The target is a hemerythrin domain-containing protein from Alphaproteobacteria.

Target sequence: MFPALPWRPPPRRLSNKILKRPAKGPAQVRNTGGPPMRPAIARRPRLEAMPASLLAKPLDYVFADHFRQRTLCNLLEELADAAALDEALAREVVAFLAGDMALHVIDEEEDLFPLLRRRCPPEDEIGAVLGALAREHEADERMARDIVEGLEACATAGSAPRADPDLRARLTEFARRQRRHLAVENSIVLPIARQRLTELDLANLTKRMTERRA

Starting binder, a 69-residue minibinder: MTEEQRFMRRMARRNLDMLRREIAQGTLPASEARAQLEANRGFRETFEGDWGIADLLEEIEALYAEVAR

Predicted starting complex, target first:
Amino acid sequence: MFPALPWRPPPRRLSNKILKRPAKGPAQVRNTGGPPMRPAIARRPRLEAMPASLLAKPLDYVFADHFRQRTLCNLLEELADAAALDEALAREVVAFLAGDMALHVIDEEEDLFPLLRRRCPPEDEIGAVLGALAREHEADERMARDIVEGLEACATAGSAPRADPDLRARLTEFARRQRRHLAVENSIVLPIARQRLTELDLANLTKRMTERRA
Amino acid sequence: MTEEQRFMRRMARRNLDMLRREIAQGTLPASEARAQLEANRGFRETFEGDWGIADLLEEIEALYAEVAR
């Protein structure tokens, strides 16, 4: 039996219209003063940071971030099925939902989608697709808040999400919804963006996405 | 290999490994595999950067196609 790690609740999420900075959670673990006698074996996080230089190709950056979101979906299912709460994994997932996921949605709703509406002729019929995706962003933001609260409750109680049918269902449903959402973005939105956005549009995307992550 | 190529390759490999586990466990519905196959089919041709992941994407696509049958 492993004792639960110290848990810190993330800050409350803001609407997707307000830029949200990630909470300062376990990242404040102090470094030890002296070098170890043996080199430390670094563990790579399951949801690792995007290389900033990838922003030079902003549509490829968005696609790469979709890889991370597919990984997120699998991690949610792992949390839903685990016999005990993996607190380190839960902390990674919570941080991703509150930080990186929020930034991704802001990139799309503030910059990518408005550009597509401006650039795409009516025969692309992009407006209905973007409207549906935006409604999904709003619903998924609410579900993500519920997931965060549920994982926090599990950490406090020393219980697993598997023992909470409502949380287990939310984890599984979010993963299902997100996979379908990403399929639409990859198969329809990104190819049309590649075709319709100008070099100046792409440079402006890079600039705004870079500033948002400063 | 650039850092971006290494990153993309790790992400694609993680997705491939997770897909293999889903298939072994019988937890991937054919309808979901079909949706994912369609989502990935055209994107390789519009992907502007050379990320060194074509082999991994091909394998992922082949696995989705197998499940989608």

Every structure and binding outcome below was computed from predicted interfaces; none has been measured in the laboratory.

## Trial 1: alanine 68 to serine

The starting design served as the first template. Its Ala68 sat in helix 3, next to the binder's C-terminal end, and touched nothing on the target. The replacement added a small polar hydroxyl group.

As a variant of the template, the serine 68 mutant was predicted to be about as effective a binder of the target, so the template stayed as it was. Ser68 made no contact with the target either. Two salt bridges elsewhere were missing from the model, Arg14 with the target's Glu48 and Glu32 with the target's Arg180, but the contacts don't show how a change at position 68 would have caused that.

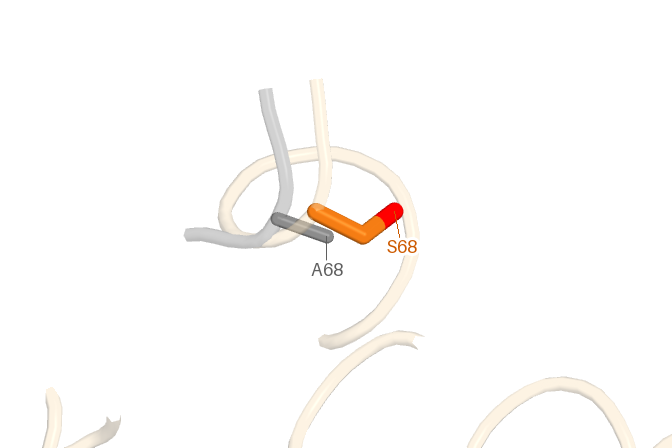
Alanine 68 to serine, with the old side chain in gray and the new one in orange; no target residue, which would be blue, is close enough to be drawn. Dashes in these pictures mark polar contacts in a single prediction; the text follows the consensus of the predictions, so the two can differ.

## Trial 2: glutamate 4 to alanine, alanine 39 to glycine

Glu4, near the start of helix 1, hydrogen-bonded to the target's Ser53. Ala39, in helix 2, rested against the target's Ala183. Both replacements made the side chain smaller, and the first also removed a negative charge.

The mutant with both replacements was a keeper: it was predicted to bind the target far better, and it became the template. Ala4 only grazed the target's Pro51 and Ser53, while Gly39 lay lightly against Phe63, Asn186 and Ser187. Elsewhere, the binder's Glu22 gained a salt bridge with the target's Arg70. The smaller side chains may have let the helices settle more comfortably, but the two replacements came together and neither can be credited alone.

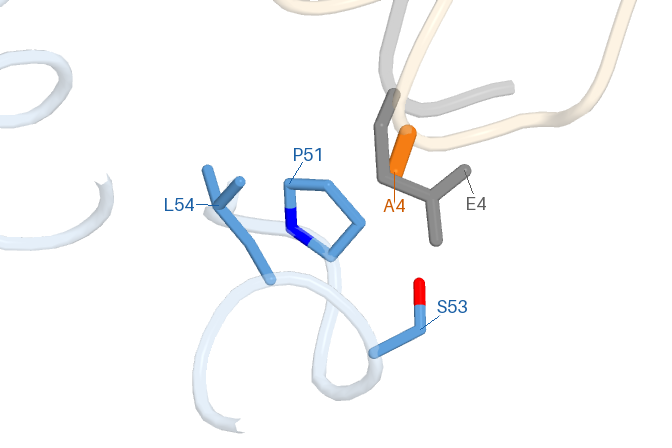
Glutamate 4 to alanine, near the target's Pro51, Ser53 and Leu54.

## Trial 3: arginine 10 to proline, glutamate 45 to aspartate, threonine 46 to tyrosine

Arg10, in helix 1, formed a salt bridge with the target's Glu48, although it also lay close to the like-charged Arg44. In helix 2, Glu45 lay against the target's Arg194, and Thr46 hydrogen-bonded to Asp60 and Arg194 while touching Phe63.

The triple mutant was predicted to bind the target far worse, and the template was kept. The whole pose shifted. Pro10 and Asp45 made no lasting contact, while Tyr46 kept its hydrogen bond to Asp60 and its contact with Phe63 but lost Arg194. One likely factor is that proline, being uncharged, could not pair with Glu48. The shares of the three replacements remain unknown.

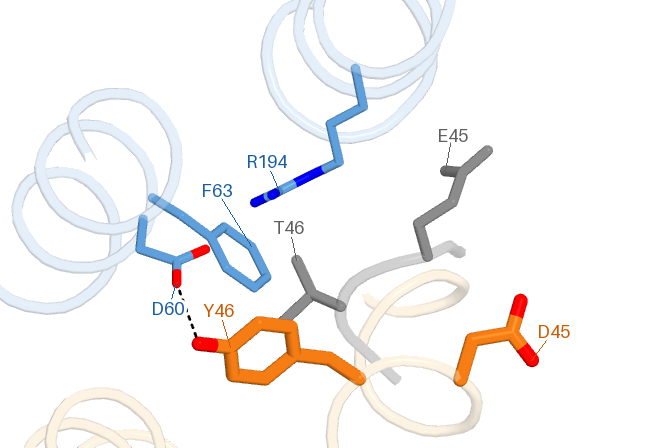
Threonine 46 to tyrosine and glutamate 45 to aspartate, near the target's Asp60, Phe63 and Arg194.

## Trial 4: threonine 46 to tyrosine, aspartate 50 to tryptophan

Thr46 had the same contacts as before, with the target's Asp60, Phe63 and Arg194. Asp50, toward the end of helix 2, had no lasting contact. This mutant put a large aromatic side chain at each position.

Introducing tyrosine 46 and tryptophan 50 together gave a large predicted decline in binding, and the template was kept. The model found no placement on the target that could be trusted, so there are no new contacts to interpret. The added bulk may have been hard to accommodate, but that is only an inference.

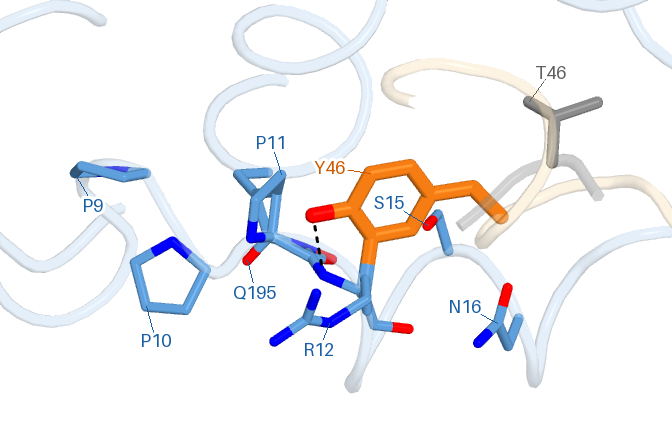
Threonine 46 to tyrosine, with the target's Pro9, Pro10, Pro11, Arg12, Ser15, Asn16 and Gln195 drawn.

## Trial 5: methionine 8 to phenylalanine, arginine 14 to histidine

Both positions are in helix 1. Met8 sat against the target's Leu54 and Ala64. Arg14 formed a salt bridge with the target's Glu48, with the like-charged Arg44 nearby.

The mutant with both replacements was built from the template. Toward the target, it was predicted to be the weaker binder, and the template was kept. Phe8 reached more of the surface, touching Leu54, Asp60, Ala64 and Phe67, yet His14 touched nothing lastingly. Histidine is smaller than arginine and carries less positive charge, so the lost pairing with Glu48 probably mattered.

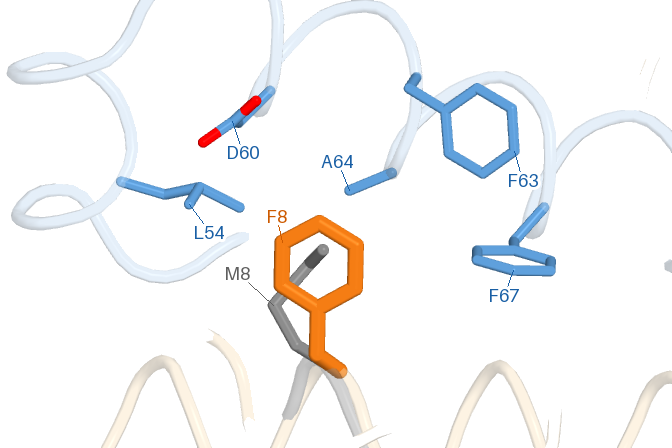
Methionine 8 to phenylalanine, near the target's Leu54, Asp60, Phe63, Ala64 and Phe67.

## Trial 6: glutamate 3 to aspartate, glutamate 22 to methionine

Glu3, at the start of helix 1, rested against the target's Pro51. Glu22, at the far end of that helix, formed a salt bridge with Arg70 and a hydrogen bond with Asn74.

As a variant of the template, the mutant with both replacements was predicted to be a far weaker binder of the target, and the template was kept. Asp3 lost its contact, and Met22 made only a light touch on Arg179. Methionine has no charge to offer a target surface rich in arginine, which is a plausible reason for the decline, though the aspartate may have contributed.

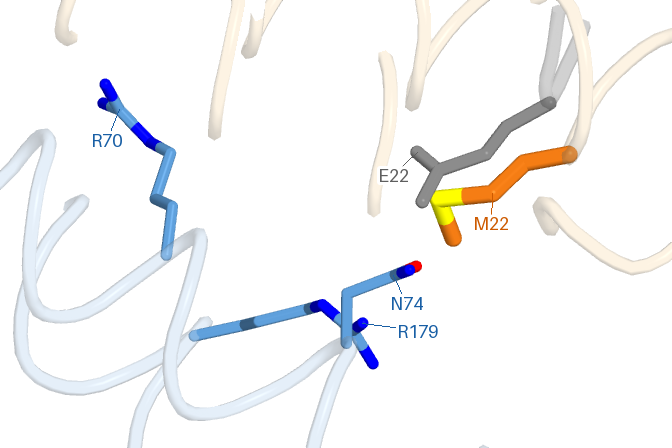
Glutamate 22 to methionine, near the target's Arg70, Asn74 and Arg179.

## Trial 7: phenylalanine 43 to leucine

Phe43, in helix 2, nestled among the target's Leu59, Phe63, Leu190, Pro191 and Arg194. The replacement kept the side chain greasy but made it smaller and removed its aromatic ring.

The leucine 43 mutant was a drop: it was predicted to bind the target worse, and the template was kept. Leu43 touched only Phe63 and Asn186. Since this was the only replacement, the result points to position 43 itself, and the likely reason is that leucine was too small to fill the space the ring had occupied.

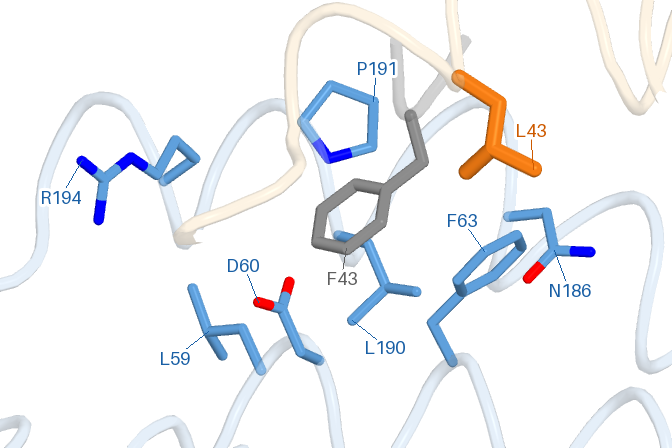
Phenylalanine 43 to leucine, near the target's Leu59, Asp60, Phe63, Asn186, Leu190, Pro191 and Arg194.

## Trial 8: asparagine 15 to leucine, threonine 46 to aspartate, phenylalanine 47 to tyrosine

Asn15, in helix 1, lay against the target's Phe67. In helix 2, Thr46 hydrogen-bonded to Asp60 and Arg194, and Phe47 rested on Phe63. The replacements made position 15 greasy, position 46 negative and position 47 more polar.

This triple mutant was predicted to bind the target far worse, and the template was kept. The model could not place it reliably, so the contacts don't explain the result or separate the three replacements.

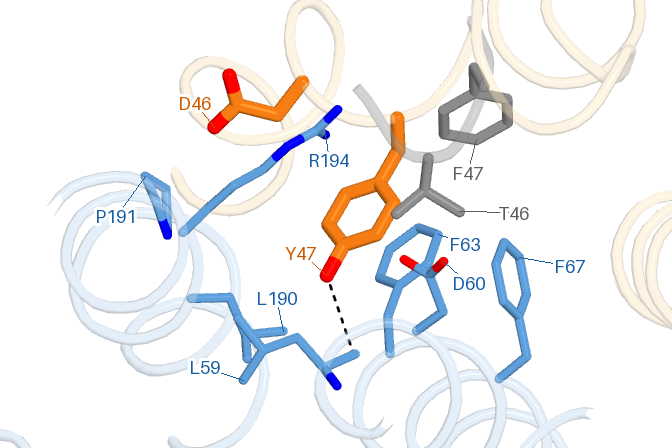
Phenylalanine 47 to tyrosine and threonine 46 to aspartate, with the target's Leu59, Asp60, Phe63, Phe67, Leu190, Pro191 and Arg194 drawn.

## Trial 9: alanine 4 to valine, glutamine 36 to aspartate

Ala4 still only grazed the target's Pro51 and Ser53. Gln36, in helix 2, hydrogen-bonded to the side chain of Arg70 and to the backbone of Arg179.

Introducing valine 4 and aspartate 36 together gave a large predicted decline in binding, and the template was kept. Val4 rested more firmly on Pro51, and Asp36 formed a salt bridge with Arg70. However, Glu22 lost both its own salt bridge with Arg70 and its hydrogen bond with Asn74. The new charge pair may simply have displaced an existing one.

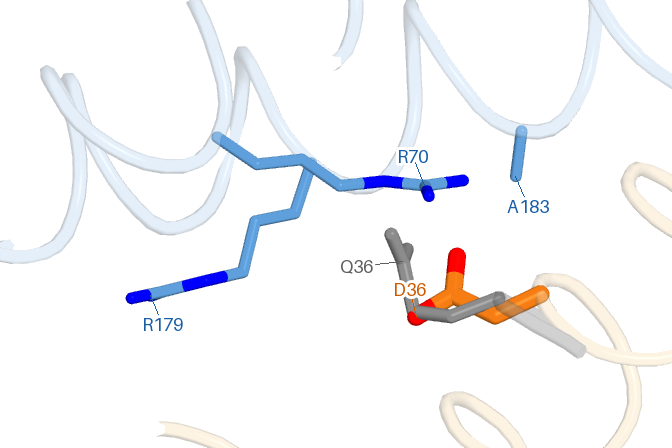
Glutamine 36 to aspartate, near the target's Arg70, Arg179 and Ala183.

## Trial 10: glycine 42 to alanine

Gly42, in helix 2, made only light contact with the target's Asn186 and Pro191. The replacement added a single methyl group.

The alanine 42 mutant was built from the template. Toward the target, it was predicted to be the stronger binder, and it became the new template. Ala42 settled against Ser187. Elsewhere, Glu32 gained a salt bridge with Arg179, Thr46 touched Arg194, and Phe47 touched Asp60. As the only replacement, alanine 42 accounts for the gain, probably because its small side chain added contact without crowding.

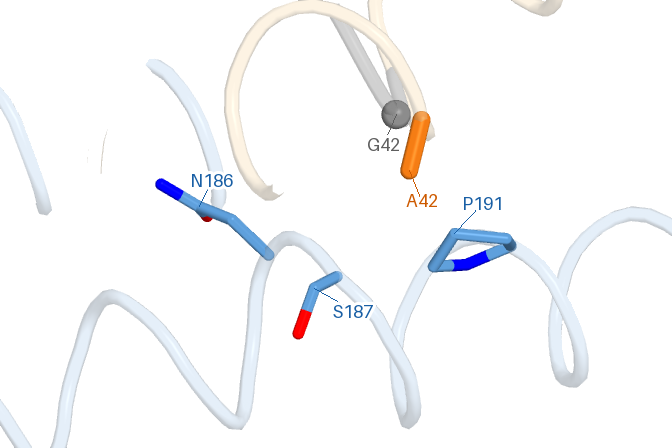
Glycine 42 to alanine, near the target's Asn186, Ser187 and Pro191.

## Trial 11: alanine 4 to arginine, phenylalanine 47 to valine

Ala4 lightly touched the target's Pro51, Ser53 and Leu54. Phe47 lay against Asp60 and Phe63.

As a variant of the template, the mutant with both replacements was predicted to be a far weaker binder of the target, and the template was kept. Arg4 rested on Leu54, but Val47 made only slight contact with Asp60 and Arg194. Valine is smaller than phenylalanine and has no ring, so the lost contact with Phe63 may have been costly. The effect of arginine 4 cannot be separated out.

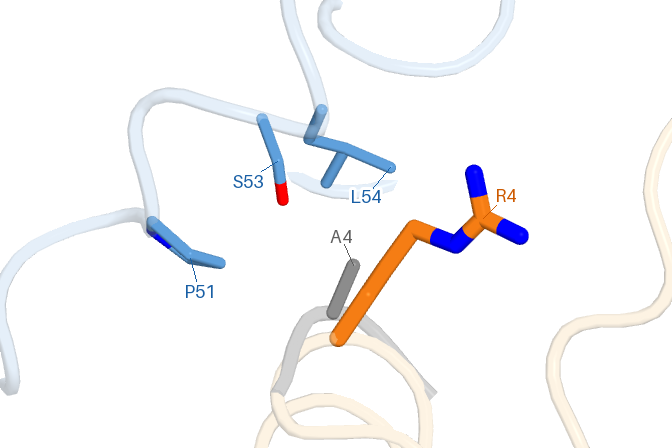
Alanine 4 to arginine, near the target's Pro51, Ser53 and Leu54.

## Trial 12: glutamate 38 to phenylalanine

Glu38, in helix 2, just brushed the target's Ser187. The replacement exchanged a charged side chain for a large aromatic one.

The phenylalanine 38 mutant was a drop: it was predicted to bind the target far worse, and the template was kept. Phe38 actually gained contact, resting on Ser187 and Pro191. In helix 1, meanwhile, Arg10 lost its contact with Arg44, and Arg14 lost a hydrogen bond to the backbone of Arg46. The local contacts alone don't explain so large a decline.

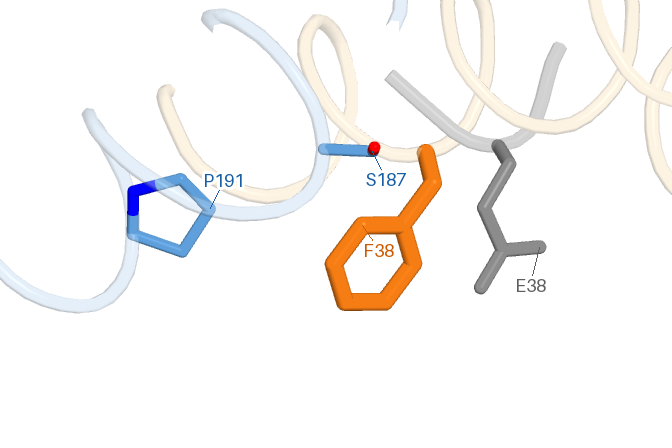
Glutamate 38 to phenylalanine, near the target's Ser187 and Pro191.

## Trial 13: methionine 18 to phenylalanine, glutamate 48 to lysine

Met18, in helix 1, lay against the target's Thr71 and Asn74. Glu48, in helix 2, formed a salt bridge with Arg194 and touched Lys57, while its backbone hydrogen-bonded to Asp60.

The mutant with both replacements was predicted to bind the target far worse, and the template was kept. Phe18 held on to Asn74 but not Thr71, and Lys48 made no lasting contact. Lysine brought a positive charge to a spot beside Lys57 and Arg194, so repulsion is a likely contributor.

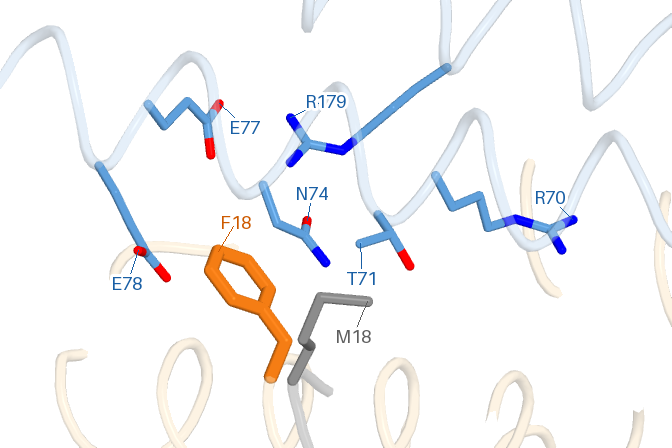
Methionine 18 to phenylalanine, near the target's Arg70, Thr71, Asn74, Glu77, Glu78 and Arg179.

## Trial 14: asparagine 15 to tyrosine, phenylalanine 43 to glutamate

Asn15 touched the target's Phe67 and Arg70 and hydrogen-bonded to the backbone of Phe67. Phe43 again sat among Leu59, Phe63, Leu190, Pro191 and Arg194.

Introducing tyrosine 15 and glutamate 43 together gave a predicted decline in binding, and the template was kept. Tyr15 kept both neighbors and hydrogen-bonded to Arg70. Glu43 formed a salt bridge with Arg194 and touched Phe63, Asn186 and Leu190. That salt bridge probably did not repay placing a charge in a largely greasy pocket.

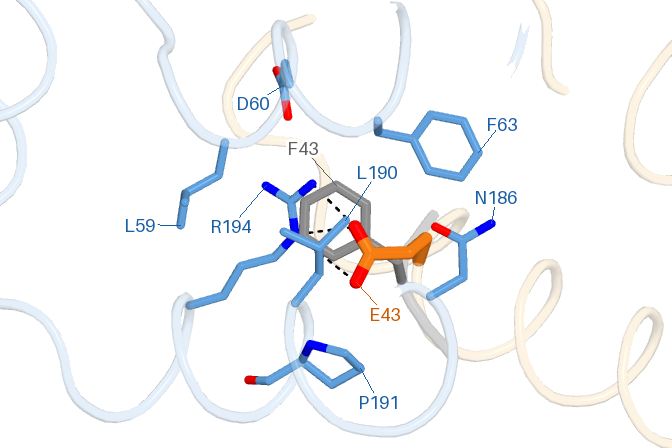
Phenylalanine 43 to glutamate, near the target's Leu59, Asp60, Phe63, Asn186, Leu190, Pro191 and Arg194.

## Trial 15: alanine 35 to glycine, threonine 46 to serine, alanine 68 to serine

Ala35, in helix 2, only skimmed the target's Ala183. Thr46 rested on Arg194 and hydrogen-bonded to it through its backbone. Ala68 had no contact.

The triple mutant was built from the template. Toward the target, it was predicted to be the stronger binder, and it became the new template. Gly35 lightly touched Ala183, Asn186 and Ser187, Ser46 made slight contact with Asp60 and Arg194, and Ser68 touched nothing. Elsewhere, Met8 gained Phe67, Met18 gained Arg70, and Leu28 gained Arg179. The smaller side chains at 35 and 46 may have eased the fit, but the contacts don't settle which replacement helped.

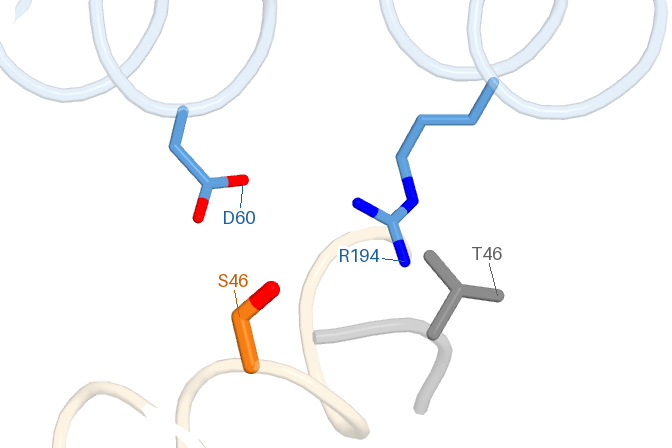
Threonine 46 to serine, with the old binder laid onto the new pose, near the target's Asp60 and Arg194.

## Trial 16: methionine 11 to glutamate, phenylalanine 43 to histidine

Met11, in helix 1, lay against the target's Glu48 and Phe67. Phe43 touched Leu59, Asp60, Phe63, Leu190 and Arg194.

As a variant of the template, the mutant with both replacements was predicted to be about as effective a binder of the target, so the template stayed as it was. Glu11 kept Phe67 but sat near the like-charged Glu48. His43 touched Phe63, Leu190 and Pro191, and hydrogen-bonded to Arg194 and to the backbone of Asn186. Histidine, both aromatic and polar, may have offset part of what was lost.

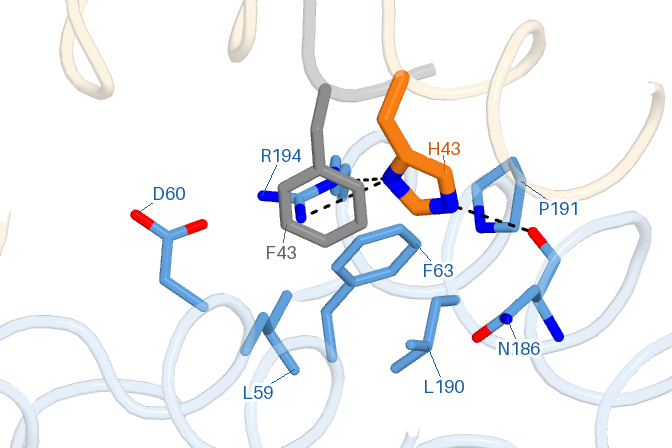
Phenylalanine 43 to histidine, near the target's Leu59, Asp60, Phe63, Asn186, Leu190, Pro191 and Arg194.

## The final design

The best design overall was the triple mutant from trial 15. It carried alanine 4, glycine 35, glycine 39, alanine 42, serine 46 and serine 68, and it was predicted to bind far better than the starting design.

Final binder sequence: MTEAQRFMRRMARRNLDMLRREIAQGTLPASEARGQLEGNRAFRESFEGDWGIADLLEEIEALYAEVSR

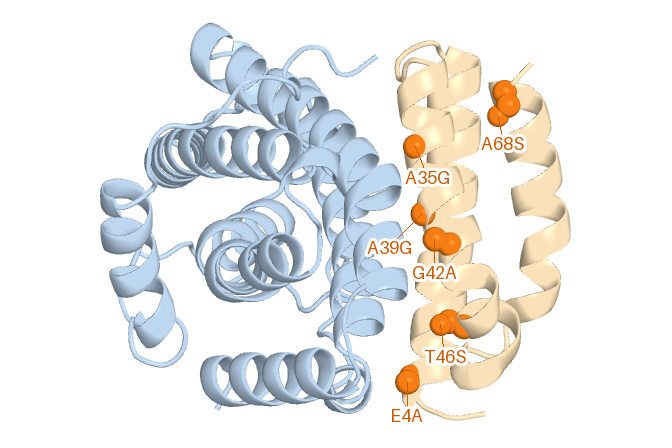
The whole final complex, with the target in pale blue, the binder in pale orange, and the side chains that differ from the start as orange spheres.

## What this target wants from a binder

The predictions favor an aromatic side chain at position 43, set among the target's Leu59, Phe63, Leu190 and Arg194. Leucine alone was worse there, and glutamate was worse in a pair. Histidine held level, though alongside another replacement. Phenylalanine also looks the safer choice at position 47, where valine and tyrosine appeared only in mutants that fared far worse.

Charge should complement the target. Acids at positions 22 and 48 suit its arginines, and arginines at 10 and 14 suit its Glu48. Mutants that lost these charges all declined, but always with other replacements present.

Where helix 2 runs close to the target, small side chains are favored. Alanine at 42 helped on its own, and glycines at 35 and 39 arrived in improved combinations. Phenylalanine at 38 was far worse on its own, despite gaining contact. At 46, serine came with an improvement, while tyrosine and aspartate came only with large declines. At position 4, alanine likewise fared better than valine or arginine, again in combinations.

What to avoid, then, is bulk along the close face of helix 2, positive charge beside Lys57 and Arg194, and trading an established charge pair for a new one. More contact at one position did not guarantee better predicted binding.